Designing an antibody Fv against non-histone chromosomal protein 6

How does an antibody hold on to a small helical protein whose surface is crowded with charges? Water already solvates those charges well, so any that a binder covers need new partners, and the nonpolar surface between them needs side chains of a fitting shape. That is the problem posed by our target, fungal non-histone chromosomal protein 6.

Target sequence: MAKADTKTKSSTSTQKRTTKAKKDPDAPKRPLSAYMFFSQDQRERVKNANPEAGFGEVGRLLGAKWKEMSEAEKKPYNDMANRDKARAEAEKAAYNKRR

Starting Fv: VH: EVQLVESGGGLVQPGGSLKLSCAASGFDFSFTTMNWVRQAPGKGLEWVARIEKLLNDYDTYYADSVKDRFTISRDDSKNTAYLQMNNLKTEDTAVYYCARGLGRFLFEGPYWGQGTLVTVSS VL: QTVVTQEPSLTVSPGGTVTLTCGSSTGAVTRGNGPNWVQQKPGQAPRGLIGSHQYPNSGTPARFSGSLLGGKAALTLSGVQPEDEAEYYCLLYHSSLLVFGGGTKLTVL

Predicted starting complex, target first:
């Protein structure tokens, strides 16, 4: 009973994003944010530095680290997000033209 | 314009040492990872070493084939990465390239550097 | 130790479509392996084409696309040009280390 509620809450956000992209193979994938690129780059490091941290605590530690970073430190992730936004916009334009 | 220029290659005997340099320009060097990749004559690419950015405490990683013999380092004030190669073996003969990245992402367009040749021969 | 496997060679006609694959001895290739694709033309230094999450590098021609397909990383060339004749290396991330595949020689005939 409690496990089902937890799984539903936890999986809904992730599945909605992944499921939408996979259910329409022609639809463009959503662009990733700078924070998402940062999270991908840093998750393993944060987990290794905090081996007893659960999934939720790792997420909070990543968020705290991101908030403390300077704009200069964030720039590589912003640049990646801008590249992905450009990719997503181009794919969306091509997708819309086929309709 | 992004540029990476390798230097320091040459002819050396087995057991010898060389130090390679990779001079970088056209990007924020201190916020990227730096990698060394080598290519033996007629062979494919082999990743050699990575050094992390300051955000990741300049952590270093090495391929098993070079671990304990090679040391990657960087000097952000000079926009330069280095590869100290000790106890060189004939199988270390290769063109050595440097490339920038961000974690597991290896970003280089349109080319890496042109490489520097290391020949280990008696 | 991790082995990254690519087709040794492939042939495609100009204007055709070809897909190169990249497999790992440790199991299915995922986003966590951050597949990178690198092109090397004869007598030239390597050039990065596709970064992790299949994102084109600056200057990568639009005919190149990266994906995950059937448990492998894939590089698809649509509308192949003669200048695409090159060797293509895939690079995978495993436990903080990077491993190149053996490379695929693409011949355009």
């Amino acid at each position: 009973m409690a496990k089902a509620d937890t799984k539903t809450k936890s999986s809904t956000s992730t599945q909605k994003r992944t499921t939408k992209a996979k259910k329409d193979p022609d639809a463009p994938k959503r662009p990733l944010s700078a924070y998402m690129f940062f999270s991908q780059d840093q998750r393993e490091r944060v987990k290794n530095a905090n081996p007893e941290a659960g999934f939720g605590e790792v997420g909070r530690l990543l968020g705290a680290k991101w908030k403390e970073m300077s704009e200069a430190e964030k720039k590589p992730y912003n640049d990646m997000a801008n590249r992905d936004k450009a990719r997503a916009e181009a794919e969306k334009a091509a997708y819309n033209k086929r309709r | 314009e992004v540029q990476l220029v390798e230097s320091g290659g040459g002819l050396v005997q087995p057991g010898g040492s060389l130090k390679l340099s990779c001079a970088a320009s056209g990007f924020d060097f201190s916020f990227t990872t730096m990698n060394w990749v080598r290519q033996a004559p007629g062979k494919g690419l082999e990743w050699v070493a990575r050094i992390e950015k300051l955000l990741n405490d300049y952590d270093t990683y090495y391929a098993d084939s070079v671990k304990d013999r090679f040391t990657i380092s960087r000097d952000d004030s000079k926009n330069t990465a280095y590869l100290q190669m000790n106890n060189l073996k004939t199988e270390d003969t290769a063109v050595y390239y440097c490339a920038r990245g961000l974690g597991r992402f290896l970003f280089e367009g349109p080319y890496w550097g042109q490489g520097t040749l290391v020949t280990v021969s008696s | 130790q991790t082995v990254v496997t690519q087709e040794p060679s492939l042939t495609v006609s100009p204007g055709g479509t070809v897909t190169l694959t990249c497999g790992s001895s440790t199991g299915a290739v995922t986003r966590g392996n951050g597949p990178n694709w690198v092109q090397q033309k004869p007598g030239q230094a390597p050039r990065g084409l596709i970064g992790s999450h299949q994102y084109p590098n600056s200057g990568t021609p639009a005919r190149f696309s990266g994906s995950l397909l059937g448990g492998k990383a894939a590089l698809t060339l649509s509308g192949v040009q003669p200048e695409d004749e090159a060797e293509y290396y895939c690079l995978l991330y495993h436990s903080s280390l990077l491993v190149f595949g053996g490379g695929t020689k693409l011949t355009v005939l």

All structures here are predicted, and every binding outcome is computed from them rather than measured. Residues are numbered sequentially along each chain, not by an antibody scheme. Each round makes one replacement in the reference, the best design so far, which at first is the starting Fv.

We begin with heavy-chain R104Y in CDR-H3, where the arginine only grazes target Q40. Suppose someone claims that this makes a better binder. Do you agree? The prediction disagrees: the variant binds worse. It settles into no reliable pose, so we cannot say what the tyrosine touches, and the arginine's faint contact does not explain the loss. R104 stays.

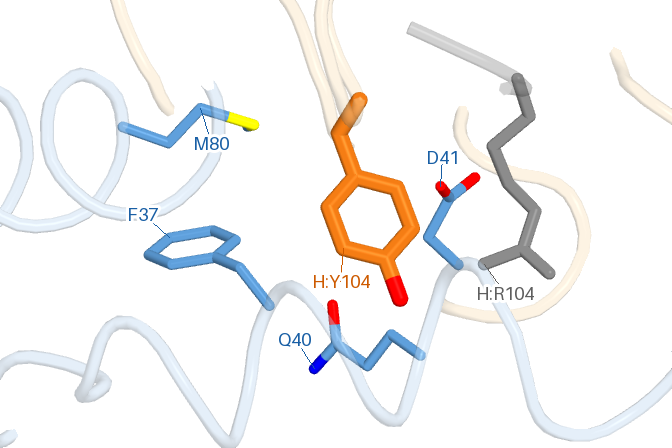
Heavy-chain R104Y, laid onto the reference pose, with the old side chain in gray, the new one in orange, and target F37, Q40, D41 and M80 in blue. Throughout, dashed lines are the polar contacts of just the one model drawn; the discussion ignores those that don't recur across predictions.

In the same loop, heavy-chain L102 rests against target P76 and Y77. Does L102R make this Fv a better binder? No, it is predicted to make a far worse one. The variant cannot be placed on the target with confidence. Proline and tyrosine rings offer a largely nonpolar surface, which probably suits leucine and gives a charged group little in return for the water it sheds.

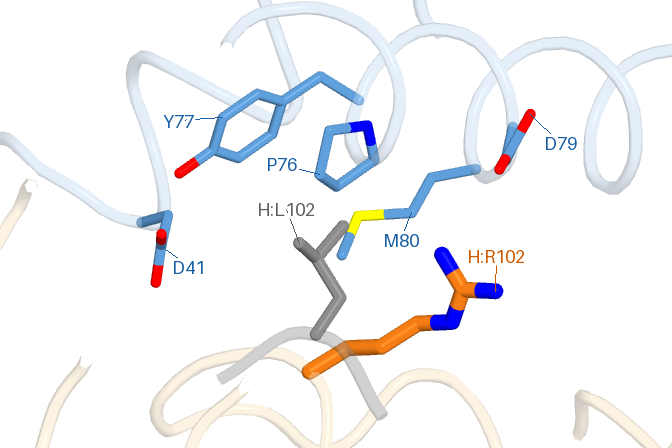
Heavy-chain L102R, shown with target D41, P76, Y77, D79 and M80.

Light-chain H53, in CDR-L2, has no lasting contact with the target. Would H53S strengthen the grip? No, predicted binding stays roughly where it was. Serine makes no lasting contact either, which suggests that the interface asks little of this position. With nothing gained, the reference keeps its histidine.

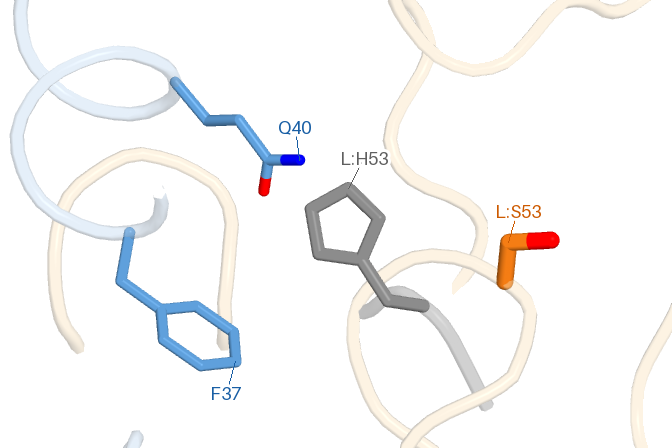
Light-chain H53S, shown with target F37 and Q40.

Heavy-chain N56, in CDR-H2, hydrogen-bonds to target Q42 and R45 and also lies against that arginine. If you tried N56E, what would you anticipate? The computed result is a decline. An acid beside an arginine sounds attractive, but no trustworthy pose emerges to show such a pairing. Glutamate is longer than asparagine and its side chain cannot donate a hydrogen bond, so it may spoil a closely fitted polar arrangement.

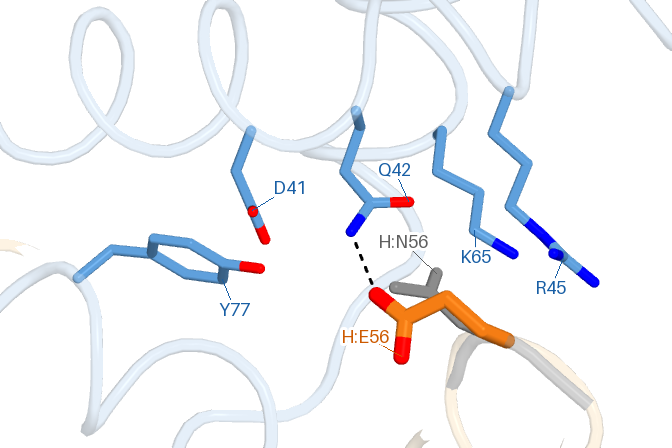
Heavy-chain N56E among target D41, Q42, R45, K65 and Y77.

Over in CDR-H1, heavy-chain F31 leans on target A72 and E73. Is there any binding penalty from F31L? None is predicted; it is a bonus, and this variant becomes the reference. Leucine touches the same residues, while elsewhere heavy-chain L106 gains contact with target R83, and heavy-chain F107 with target P76 and Y77. The salt bridge from heavy-chain K53 to target D41 is lost. Perhaps the smaller side chain lets CDR-H3 settle more closely against the helix.

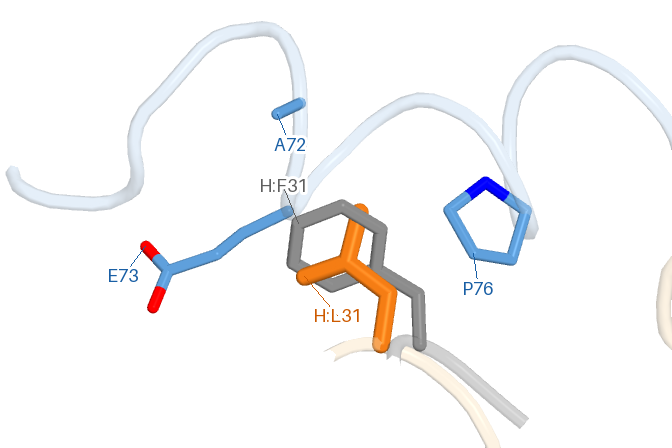
Heavy-chain F31L beside target A72, E73 and P76.

Heavy-chain P110, in CDR-H3, makes no consistent contact with the target. Rank P110D against the reference: which binds more strongly? The variant is predicted to be stronger, so the reference now carries both F31L and P110D.

The aspartate has no consistent contact here either, but the pose shifts. Heavy-chain K53 regains its bridge to target D41, heavy-chain L31 trades target A72 for P76, and heavy-chain L55 trades target M69 for Q42. A bridge between heavy-chain R104 and target E44 disappears. The benefit may be indirect, since replacing proline frees the backbone and could reseat the loop. The added negative charge may also matter.

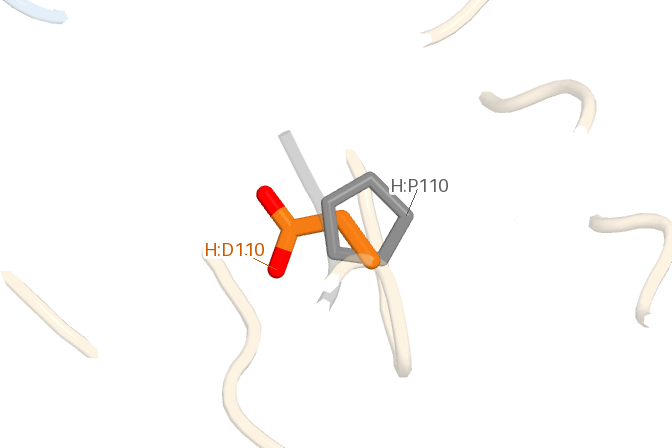
Heavy-chain P110D, with no target residue near enough to be drawn.

Return to heavy-chain N56, which lies against target R45 and hydrogen-bonds to it and to Q42, with a backbone hydrogen bond to R45 as well. Someone claims that N56W beats the reference. Agree or disagree? Disagree; its modelled binding is far worse.

Tryptophan spreads across target Q42, R45, V46 and K65, but the hydrogen bonds are gone and the pose moves. Heavy-chain L31 slips from target P76 to A72, heavy-chain L55 leaves target Q42 for K65 and M69, and heavy-chain K53 loses target D41. Taken with the glutamate result, this suggests that the site suits a compact amide, and that wider contact is no substitute.

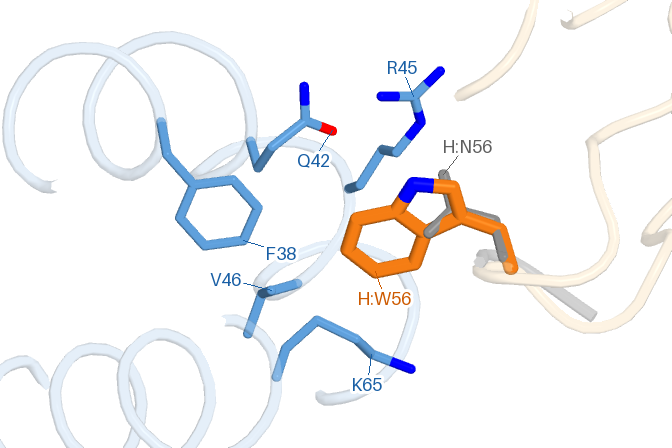
Heavy-chain N56W, with the old binder laid onto the new pose, near target F38, Q42, R45, V46 and K65.

In the reference, heavy-chain F105 of CDR-H3 sits against target Q40. Does F105I make a better binder? No, a far worse one, according to the prediction. Isoleucine still touches Q40 and reaches target D41 too, so the contacts alone do not explain the drop. Possibly a flat ring fits this polar stretch of helix in a way that a branched aliphatic group cannot.

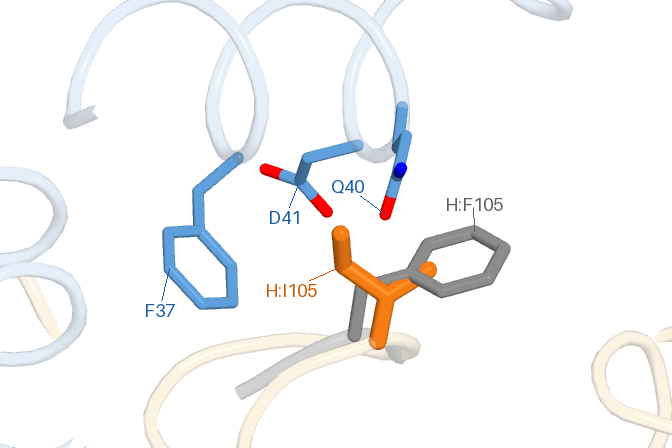
Heavy-chain F105I beside target F37, Q40 and D41.

Light-chain Y55, in CDR-L2, nestles against target F37, M80 and D84. Would Y55W strengthen the hold on the target? No, it greatly weakens the predicted grip. Tryptophan keeps D84 and reaches target R87 but gives up F37 and M80, while heavy-chain L55 picks up target K65. The likely reading is that the larger ring system does not fit where tyrosine spans nonpolar residues from two helices, and ends up against charged ones.

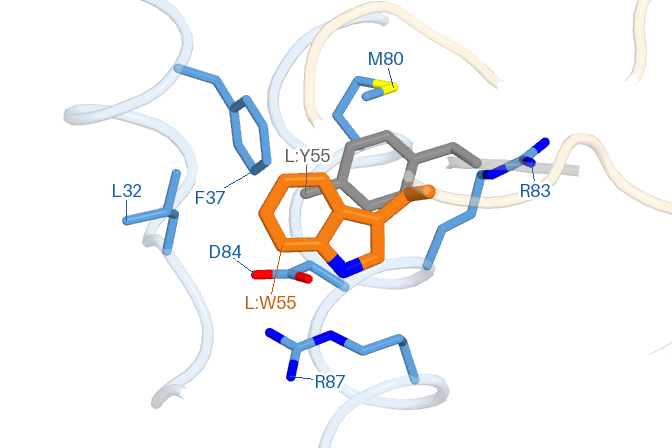
Light-chain Y55W among target L32, F37, M80, R83, D84 and R87.

Consider again heavy-chain F105 and its contact with target Q40. What would you anticipate from F105N? A decline in predicted binding, though a milder one than with isoleucine. Asparagine stays against Q40 and adds hydrogen bonds with it that involve backbone atoms, and heavy-chain L55 gains contact with target K65. Those bonds may repay part of the loss, but both replacements point to a preference for the aromatic ring.

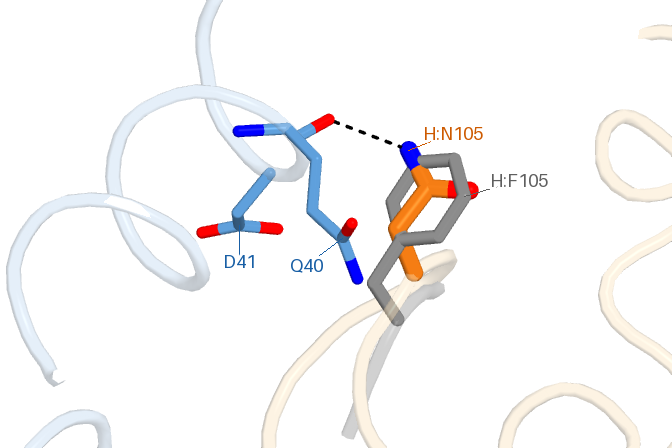
Heavy-chain F105N beside target Q40 and D41.

Its neighbour, heavy-chain L106, presses against target D41, Y77 and M80. Any binding penalty from L106S? Yes, a large one is predicted, and the variant finds no dependable pose. Leucine reaches across two target helices here. Small, polar serine would probably leave a gap over the tyrosine and methionine, in the middle of the interface.

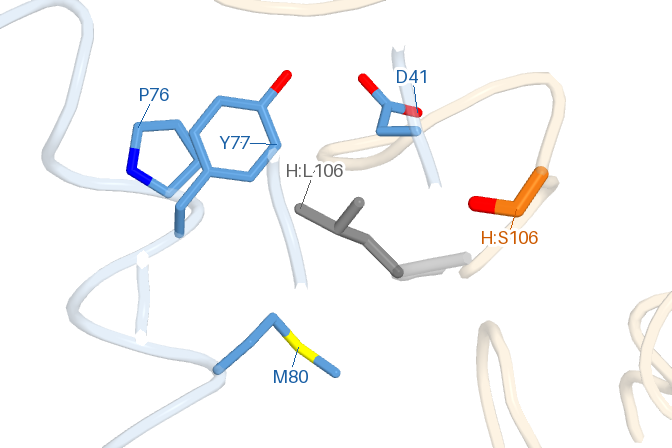
Heavy-chain L106S, laid onto the reference pose, with target D41, P76, Y77 and M80.

Heavy-chain K53, in CDR-H2, forms a salt bridge with target D41. Set K53S against the reference: which binds more strongly? The reference, by a wide computed margin. Serine holds no contact with the target, heavy-chain L55 loses target Q42, and heavy-chain D57 loses a salt bridge to target R45. The lysine seems to help position the whole loop. Recall that F31L ranks better despite losing the D41 bridge, so that bridge alone is unlikely to be the full story.

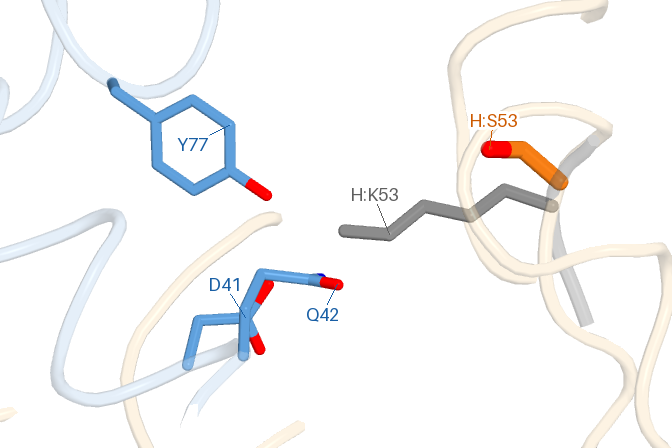
Heavy-chain K53S, shown with target D41, Q42 and Y77.

Further along CDR-H2, heavy-chain L55 touches target Q42. Would you agree with a claim that L55Y is the better binder? The prediction does not; it binds far worse. Tyrosine lies against target K65 and no longer meets Q42, while light-chain R31 gains a hydrogen bond to target Q40. The ring may be too large for leucine's place, and the new contacts apparently do not compensate.

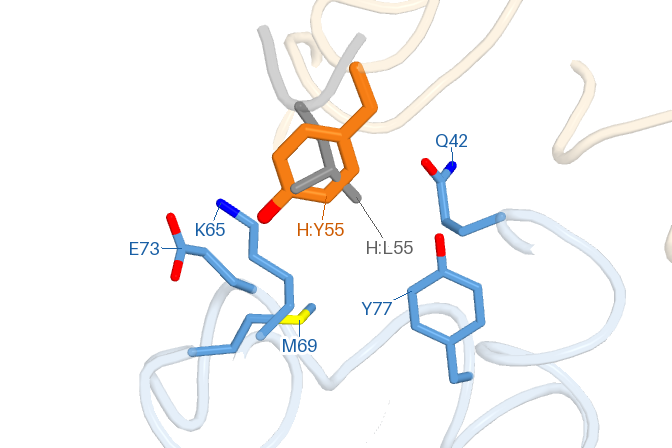
Heavy-chain L55Y among target Q42, K65, M69, E73 and Y77.

Take heavy-chain K53 once more, paired with target D41. Does K53H improve the binder? No, it is predicted to be far worse, and its pose is too uncertain to read contacts from. Histidine is shorter than lysine and mostly uncharged at neutral pH. Serine shares both shortcomings, so reach and positive charge are plausibly what this position needs.

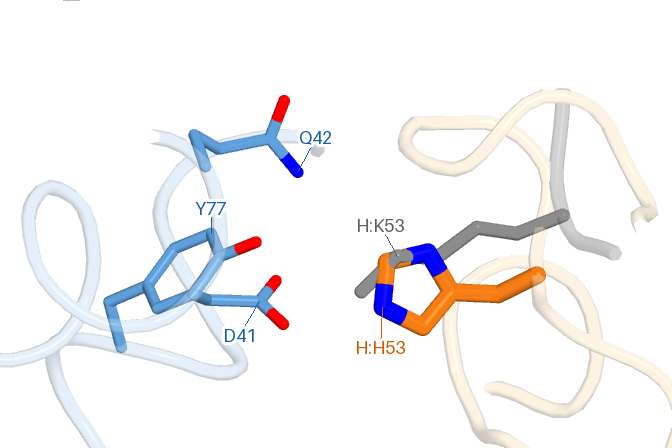
Heavy-chain K53H, shown with target D41, Q42 and Y77.

Heavy-chain T32, in CDR-H1, has no persistent contact with the target. Would T32F strengthen the grip? Yes, it strengthens predicted binding, and the variant becomes the reference. Phenylalanine reaches target P76, and heavy-chain L102 regains contact with that same proline. Aromatic rings sit well against proline rings, so the gain probably comes from covering this nonpolar surface more completely.

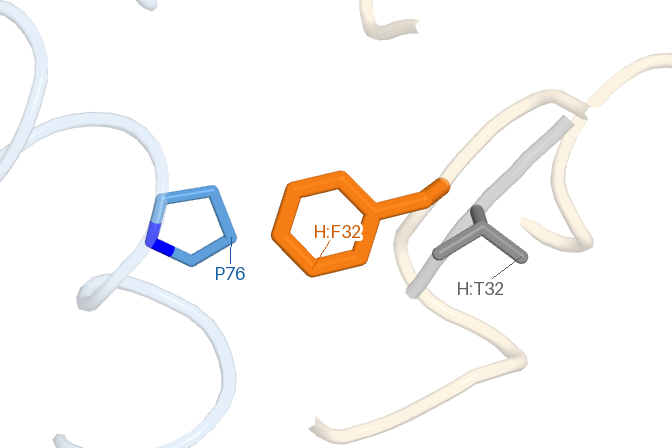
Heavy-chain T32F beside target P76.

The best design overall carries heavy-chain F31L, T32F and P110D with an unchanged light chain. It is predicted to bind far better than the starting Fv, and its interface is modelled with confidence.

Final Fv: VH: EVQLVESGGGLVQPGGSLKLSCAASGFDFSLFTMNWVRQAPGKGLEWVARIEKLLNDYDTYYADSVKDRFTISRDDSKNTAYLQMNNLKTEDTAVYYCARGLGRFLFEGDYWGQGTLVTVSS VL: QTVVTQEPSLTVSPGGTVTLTCGSSTGAVTRGNGPNWVQQKPGQAPRGLIGSHQYPNSGTPARFSGSLLGGKAALTLSGVQPEDEAEYYCLLYHSSLLVFGGGTKLTVL

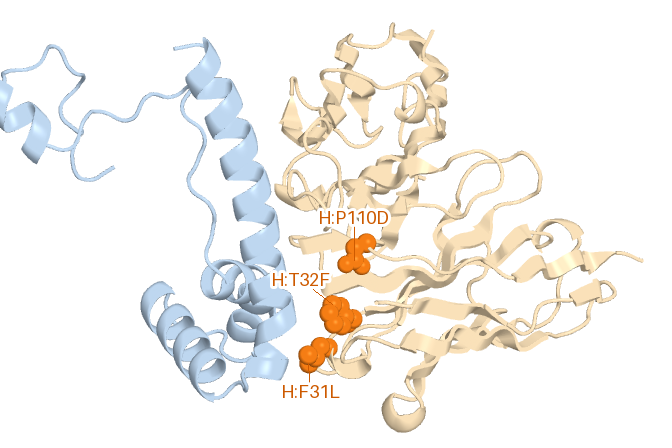
The whole final complex, with the target in pale blue, the binder in pale orange, and the side chains that differ from the start as orange spheres.

So what does this target want from a binder? The predictions favor well-fitted nonpolar cover for target F37, P76, Y77 and M80. Heavy-chain L31, F32 and L102 gather around the proline, heavy-chain L106 spans the other three, and heavy-chain F107 and light-chain Y55 join it on the methionine.

On the polar side, they favor a long cation at heavy-chain 53 for target D41, and a small amide at heavy-chain 56 for target Q42 and R45, with heavy-chain D57 and D59 also pairing with that arginine. Phenylalanine at heavy-chain 105 suits target Q40, and leucine at heavy-chain 55 suits target Q42. Arginine is preferred to tyrosine at heavy-chain 104, and aspartate to proline at heavy-chain 110. In the final model that aspartate forms a salt bridge with target R83, perhaps offsetting the like charge of heavy-chain R100 nearby.

The predictions disfavor charged or small polar side chains in place of the CDR-H3 leucines, shortening the CDR-H2 lysine, an acid at heavy-chain 56, and removing the ring at heavy-chain 105. They also disfavor larger aromatics at heavy-chain 55 and 56 and light-chain 55. In these rounds, a bulky ring improves predicted binding only where it reaches nonpolar surface that the old side chain leaves untouched.